# Side-chain edits in an antibody Fv against acylphosphatase

The surface covered by this antibody Fv ran from a helix of the target, across a short loop, onto the adjoining strands and nearby turns. It offered nonpolar patches, exposed backbone and several charged side chains. The target was an acylphosphatase from the PVC group, possibly a single domain of the protein. All structures and binding outcomes described here were predicted, and none was measured.

Target sequence: MEQREIFFSGMVQGVGFRYTTQRIAARYQVTGYVENLPDGRVHLVVEGDPQEIDRFVSEIYQHLGGFIRSADVNRGPATQKFQRFSIRYGGT

Starting Fv: VH: EVQLLESGGGLVQPGGSLRLSCAASGFTFSDDYMSWVRQAPGKGLEWVSSITNDGSNTYYADSVKGRFTISRDNSKNTLYLQMNSLRAEDTAVYYCARDGLSGDGNFIAGDVWGQGTTVTVSS VL: QAVLTQPASLSASPGASASLTCTLRSGISLSEKFIYWYQQKPGSPPQYLLRYLSDSNKQQGSGVPSRFSGSKDASANAGILLISGLQSEDEADYYCMIFGSNRGVFGGGTKLTVL

Residues are numbered sequentially along each chain, without an antibody numbering scheme. Binder residues carry the label VH or VL, and numbered residues without it belong to the target. Each mutant was built on the running best and compared with it, and its edits were carried forward only if predicted binding improved.

## 1. VL p.Glu32Ile

The complex bearing VL p.Glu32Ile was likely looser than that of the starting design. In CDR-L1, the glutamate had rested against Val73 and formed a salt bridge with Arg75. Isoleucine exchanged that bridge for wider packing on Ile6, Tyr61, Ala71 and Val73, and a backbone hydrogen bond to Tyr61. Elsewhere, VH gained contacts with Arg69 but lost those with Asp39 and Phe67. The losses apparently outweighed the gains.

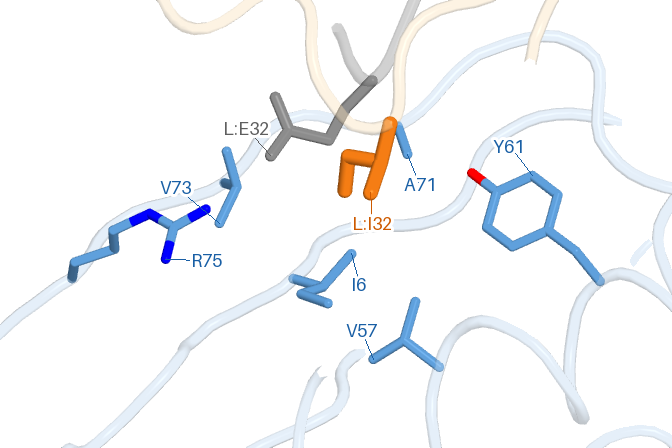
VL p.Glu32Ile near target Tyr61, Val73 and Arg75, with the old side chain gray, the new one orange and target residues blue. Only one of the repeated predictions is pictured each time, with dashes for its possible hydrogen bonds; the description keeps to bonds found in a majority of the models.

## 2. VL p.Arg51Gln/p.Gly100Tyr

VL p.Arg51Gln/p.Gly100Tyr pushed predicted binding sharply downward. The framework residue VL Arg51 had hydrogen-bonded to the backbone of Gly65 and Ile68, at the end of the target helix, while VL Gly100 in CDR-L3 had only grazed Asp72. The mutant could not be placed reliably on the target, so lost hydrogen bonds could not be distinguished from added bulk as the cause.

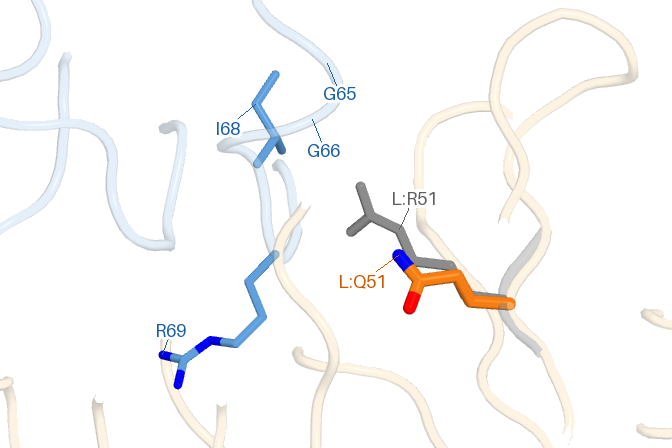
VL p.Arg51Gln, superimposed on the earlier design's pose, beside target Gly65 and Ile68.

## 3. VH p.Phe107Trp

Once VH p.Phe107Trp was made, the modelled interaction was severely undermined. This CDR-H3 phenylalanine had lain against Met11 and Arg69, with its backbone hydrogen-bonded to that of Gly66. No dependable binding geometry emerged for the mutant, so contacts could not explain why the starting design responded so poorly to the larger ring.

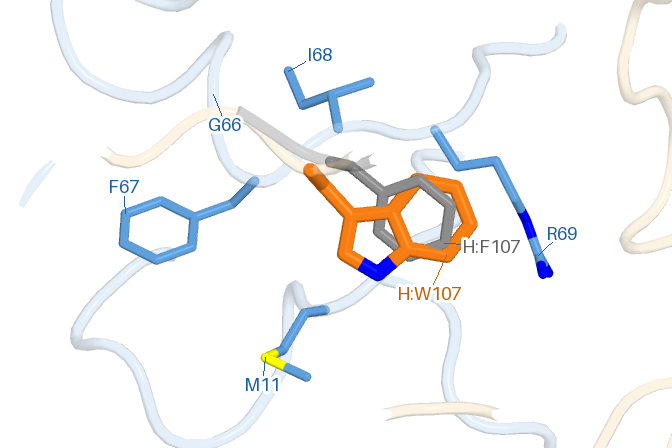
VH p.Phe107Trp with target Met11, Gly66 and Arg69.

## 4. VL p.Arg51Asp

Against the running best, VL p.Arg51Asp was predicted to leave the Fv a much poorer binder. Its position on the target became uncertain. Arginine can donate hydrogen bonds to backbone carbonyls such as those of Gly65 and Ile68. Aspartate is short and negatively charged, and presumably could not replace those bonds.

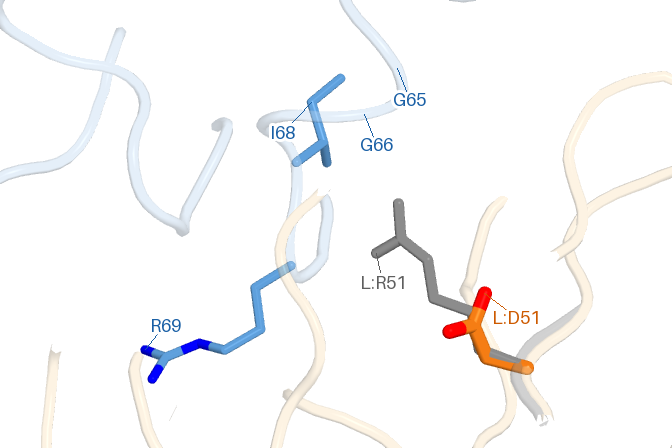
VL p.Arg51Asp, laid onto the earlier pose, near target Gly65 and Ile68.

## 5. VL p.Glu32Ile/p.Asn57Val

VL p.Glu32Ile/p.Asn57Val made for a far better predicted binder, which became the running best. The isoleucine again gave up the Arg75 salt bridge and spread over Ile6, Tyr61, Ala71 and Val73. In CDR-L2, valine replaced a hydrogen bond to the Tyr61 backbone with packing against that residue. VL Ser56 gained a bond to Gln62 and VL Phe99 engaged Ser70, while contacts with Phe67 and Ser9 were lost.

Because the isoleucine alone had been unfavorable, the valine evidently made the difference in this setting, perhaps by completing a nonpolar patch around Tyr61. Whether it would have helped without the isoleucine was not tested.

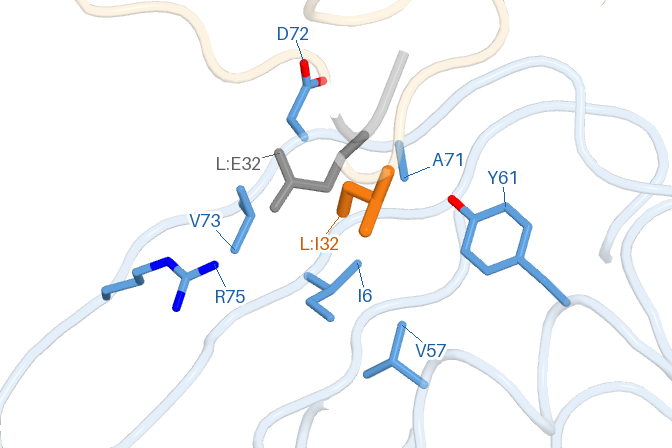
VL p.Glu32Ile among target Ile6, Tyr61, Ala71, Val73 and Arg75.

## 6. VH p.Phe107Trp

On the new running best, VH p.Phe107Trp probably made no appreciable difference to binding, and it was not retained. Tryptophan kept the phenylalanine's contacts and also reached Gly10, while VH Leu101 regained Phe67. The contrast with mutant 3 suggested that tolerance of the larger ring depended on the rest of the interface.

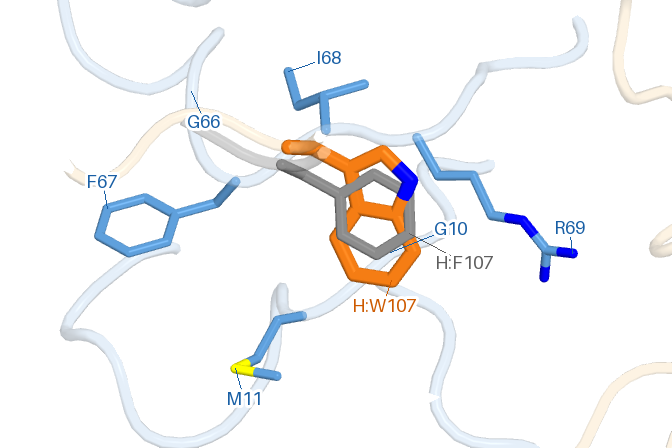
VH p.Phe107Trp beside target Gly10, Met11 and Arg69.

## 7. VH p.Asn57Lys/p.Asn106Ser

The complex bearing VH p.Asn57Lys/p.Asn106Ser was likely much looser than that of the running best. Lysine in CDR-H2 maintained packing on Asp39 and extended it to Gly40, but the smaller serine in CDR-H3 nearly lost touch with Gly66. The bond from VL Ser56 to Gln62 disappeared, although VH Asp99 gained a salt bridge with Arg69. Neither edit was tested alone, so either could have been responsible.

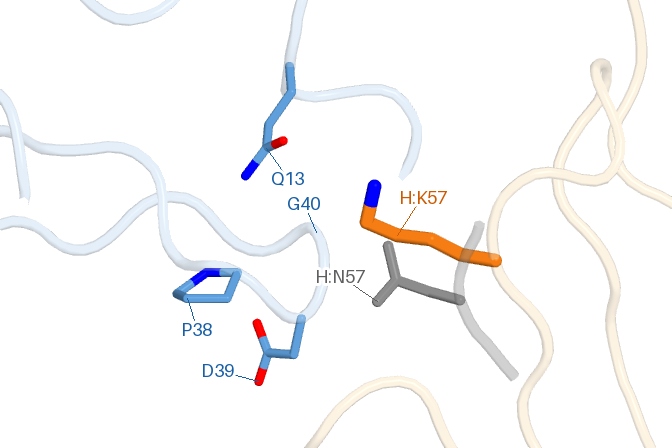
VH p.Asn57Lys near target Asp39 and Gly40.

## 8. VL p.Phe99Asp

VL p.Phe99Asp drove predicted binding steeply downward. Like the CDR-L3 phenylalanine before it, aspartate touched Arg69 and Ser70 and made a backbone hydrogen bond to Ser70. Both it and VH Asp99 also formed salt bridges with Arg69. These charge pairs may have been insufficient to repay the loss of a broad aromatic surface and the cost of stripping water from a carboxylate.

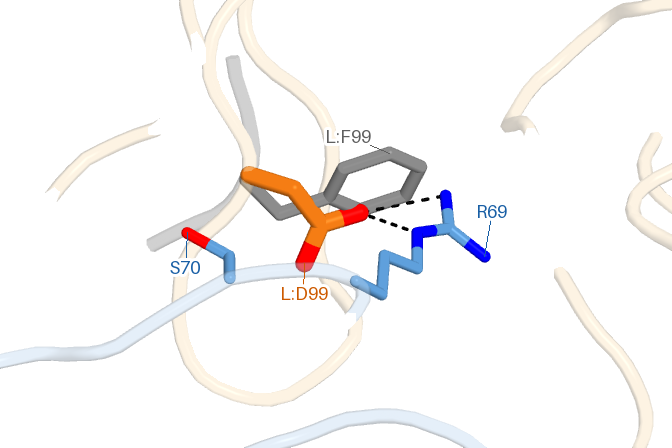
VL p.Phe99Asp with target Arg69 and Ser70.

## 9. VL p.Phe34Lys

Once VL p.Phe34Lys was made, the predicted interaction was greatly weakened. The CDR-L1 ring had rested on Tyr61 and Ile68, whereas lysine hydrogen-bonded to the backbone of Gly65 and Ile68. VL Tyr36 lost its bond to the Arg69 backbone, and VH gained contacts with Arg69 while releasing Asp39. The edit probably sacrificed useful nonpolar packing to put a second positive charge where VL Arg51 already served.

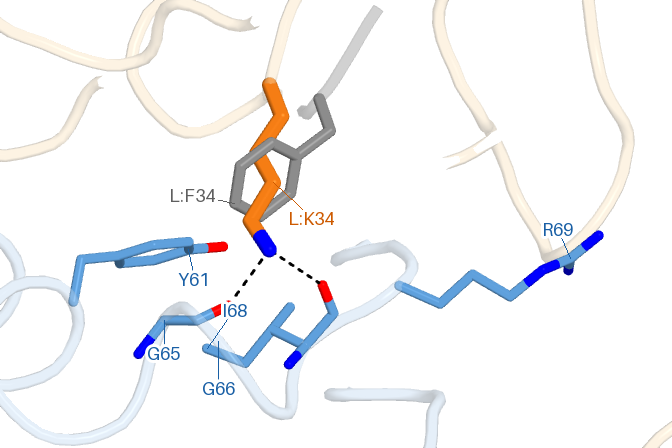
VL p.Phe34Lys beside target Tyr61, Gly65 and Ile68.

## 10. VH p.Tyr33Pro

VH p.Tyr33Pro was predicted to leave the Fv a far poorer binder than the running best. The CDR-H1 tyrosine had covered Gly10 and Met11 and hydrogen-bonded to the Gly10 backbone. The mutant yielded no trustworthy complex. Proline lacks both the aromatic ring and the hydroxyl, and it may also have distorted the loop.

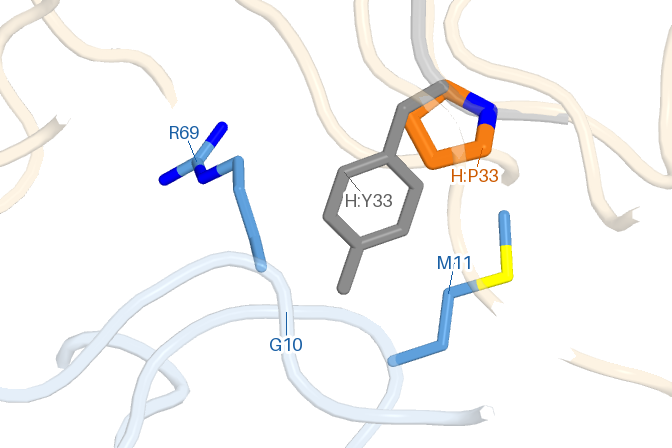
VH p.Tyr33Pro, overlaid on the earlier pose, with target Gly10, Met11 and Arg69.

## 11. VL p.Arg51Glu

VL p.Arg51Glu made for a much worse predicted binder, with no well-defined placement on the target. Glutamate reaches farther than aspartate, but its carboxylate is equally unable to donate hydrogen bonds to Gly65 and Ile68. Extra length therefore seemed no substitute for the chemistry of arginine.

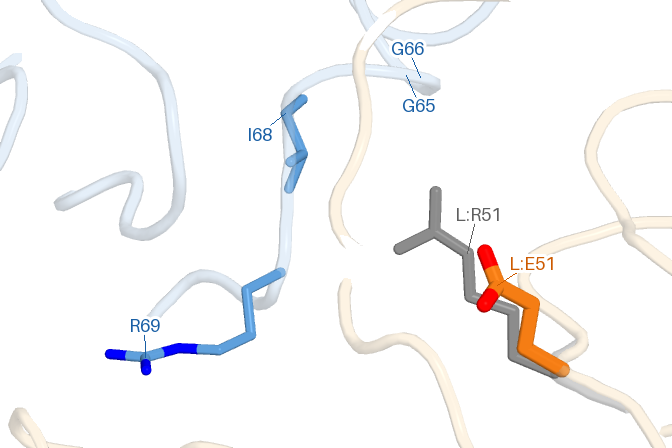
VL p.Arg51Glu, superimposed on the earlier pose, near target Gly65 and Ile68.

## 12. VH p.Phe107Leu

VH p.Phe107Leu probably impaired binding. Leucine preserved the backbone bond to Gly66 and touched Gly10, Met11 and Phe67, but no longer lay against Arg69. A new salt bridge from VH Asp99 to that arginine did not compensate. An aromatic face, which can interact favorably with a guanidinium group, appeared to suit this site better than a branched aliphatic chain.

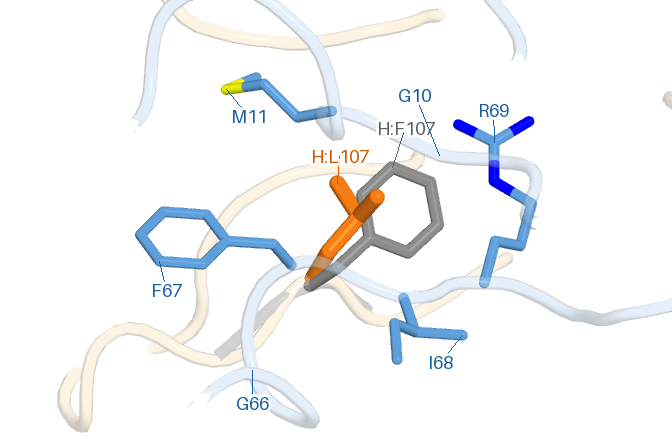
VH p.Phe107Leu among target Gly10, Met11, Phe67 and Arg69.

## 13. VH p.Asp99Glu

The complex bearing VH p.Asp99Glu was likely tighter, and this mutant became the running best. The CDR-H3 aspartate had merely brushed Met11, whereas glutamate formed a salt bridge with Arg69. VH Ser50 and the backbone of VL Asn102 also gained hydrogen bonds to Arg69, and VH Leu101 returned to Phe67. Aspartate had made the bridge in some other mutants, but the additional methylene plausibly allowed it without sacrificing the surrounding packing.

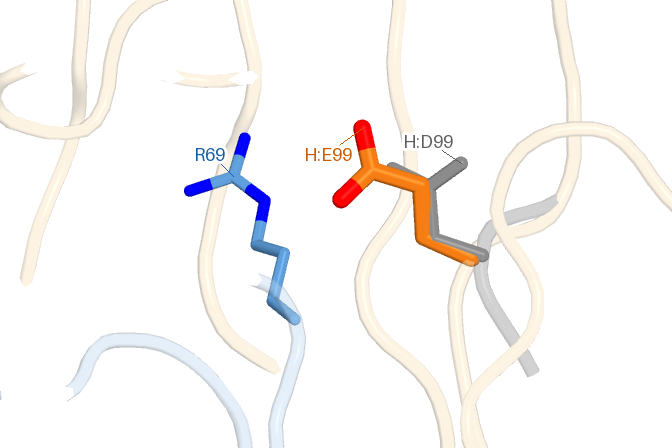
VH p.Asp99Glu beside target Arg69.

## 14. VH p.Leu101Phe/VL p.Ser101Thr

VH p.Leu101Phe/VL p.Ser101Thr left predicted binding essentially where it was, and the pair was not kept. Phenylalanine in CDR-H3 covered Met11 and Phe67 just as leucine had. Threonine in CDR-L3 retained the hydrogen bond to Asp72, which came from the binder's backbone. Both replacements apparently filled the existing roles, although opposing effects could not be excluded.

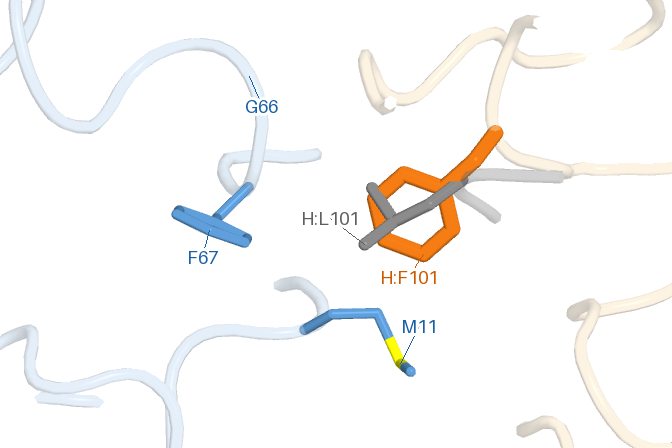
VH p.Leu101Phe with target Met11 and Phe67.

## 15. VL p.Arg51Gly

Once VL p.Arg51Gly was made, the modelled interaction was badly undermined. Lacking a side chain, glycine lost the bonds to Gly65 and Ile68 and made no lasting contact of its own. VH also released Asp39, and VH Phe107 left Met11. New bonds from VL Ser101 to Ser70 and Asp72 did not offset these losses, whose spread suggested that the arginine helped to seat the whole Fv.

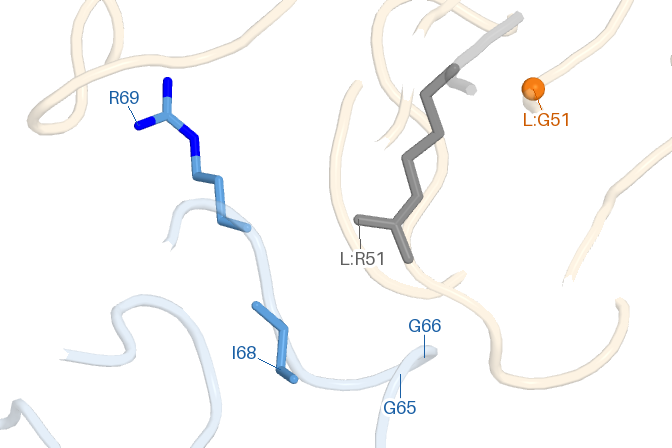
VL p.Arg51Gly near target Gly65 and Ile68.

## 16. VL p.Arg51Leu

Against the running best, VL p.Arg51Leu was predicted to leave the Fv a poorer binder. Leucine likewise held no persistent contact with the target, and VH contacts with Asp39 and Phe67 were lost. The penalty was smaller than with glycine, possibly because nearby packing increased: VL Phe34 reached Gly65 and VL Val57 reached Gln62.

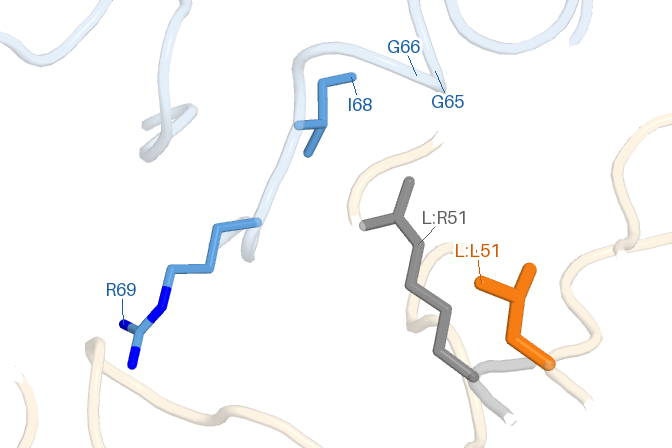
VL p.Arg51Leu beside target Gly65 and Ile68.

## 17. VH p.Phe107Trp

With VH Glu99 in place, VH p.Phe107Trp made for a better predicted binder and was carried forward. Tryptophan retained packing on Met11, Ile68 and Arg69 and the backbone bond to Gly66, while adding Gly10. VH Tyr33 shifted its packing from Gly10 to Arg69, and VL gained contacts with Gln62 and Gly65, although earlier VH contacts with Asp39 were lost.

This mutant differed from mutant 6 only at VH position 99. The glutamate may have held Arg69 in a position that suited the larger ring.

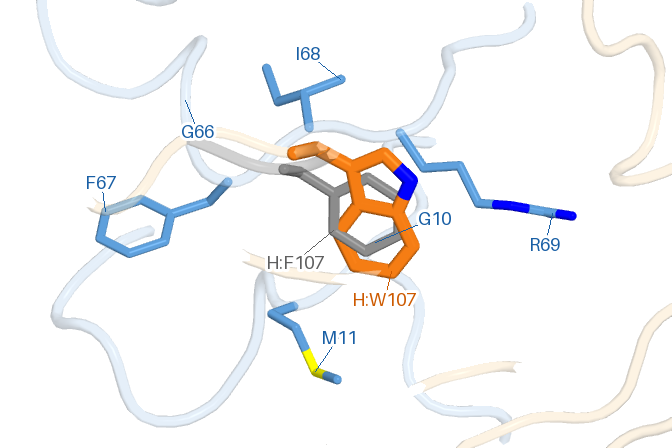
VH p.Phe107Trp among target Gly10, Met11, Ile68 and Arg69.

## 18. VH p.Trp107Glu/VL p.Val57Asn

VH p.Trp107Glu/VL p.Val57Asn probably impaired binding severely. Polar side chains replaced both the indole lying against Gly10, Met11, Ile68 and Arg69 and the valine touching Tyr61 and Gln62. Loss of nonpolar packing was a plausible cause, but no reliable arrangement of the complex was obtained, and the two effects could not be separated.

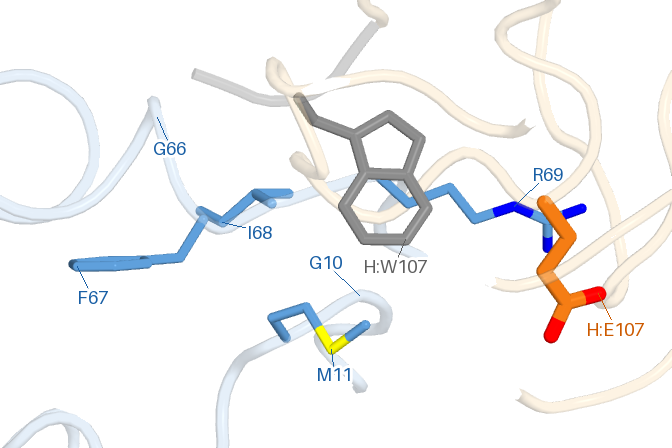
VH p.Trp107Glu, laid onto the earlier pose, with target Met11, Ile68 and Arg69.

## The resulting design

Mutant 17 was the best overall and was predicted to bind far better than the starting Fv. It carried VH p.Asp99Glu/p.Phe107Trp and VL p.Glu32Ile/p.Asn57Val.

Final Fv: VH: EVQLLESGGGLVQPGGSLRLSCAASGFTFSDDYMSWVRQAPGKGLEWVSSITNDGSNTYYADSVKGRFTISRDNSKNTLYLQMNSLRAEDTAVYYCAREGLSGDGNWIAGDVWGQGTTVTVSS VL: QAVLTQPASLSASPGASASLTCTLRSGISLSIKFIYWYQQKPGSPPQYLLRYLSDSVKQQGSGVPSRFSGSKDASANAGILLISGLQSEDEADYYCMIFGSNRGVFGGGTKLTVL

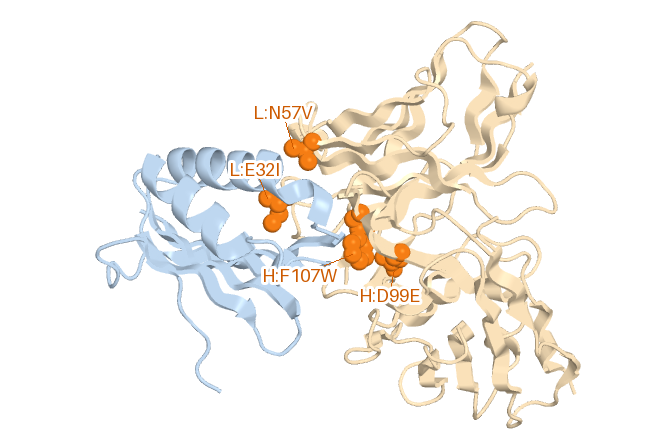
The whole final complex, with the target pale blue, the binder pale orange and side chains that differ from the start shown as orange spheres.

## What this target wants from a binder

The predictions favored surrounding target Arg69 with both charge and aromatic surface: glutamate at VH 99, phenylalanine at VL 99 and an aromatic ring at VH 107. Tryptophan was preferred there only once the other retained edits were present. Around Gly10 and Met11, they favored keeping VH Tyr33, while VH 101 appeared to accept either leucine or phenylalanine.

Along the helix, the predictions favored nonpolar packing on Tyr61 from VL Phe34 and from VL Ile32 together with VL Val57. At the end of the helix, they favored arginine at VL 51 as a hydrogen-bond donor to the backbone of Gly65 and Ile68, and every mutant that replaced it fared worse.

The changes to avoid, on these predictions, were removing that arginine, placing proline at VH 33, introducing VL Ile32 alone, and exchanging interface aromatics for charged residues, even when the exchange offered a new salt bridge or hydrogen bond.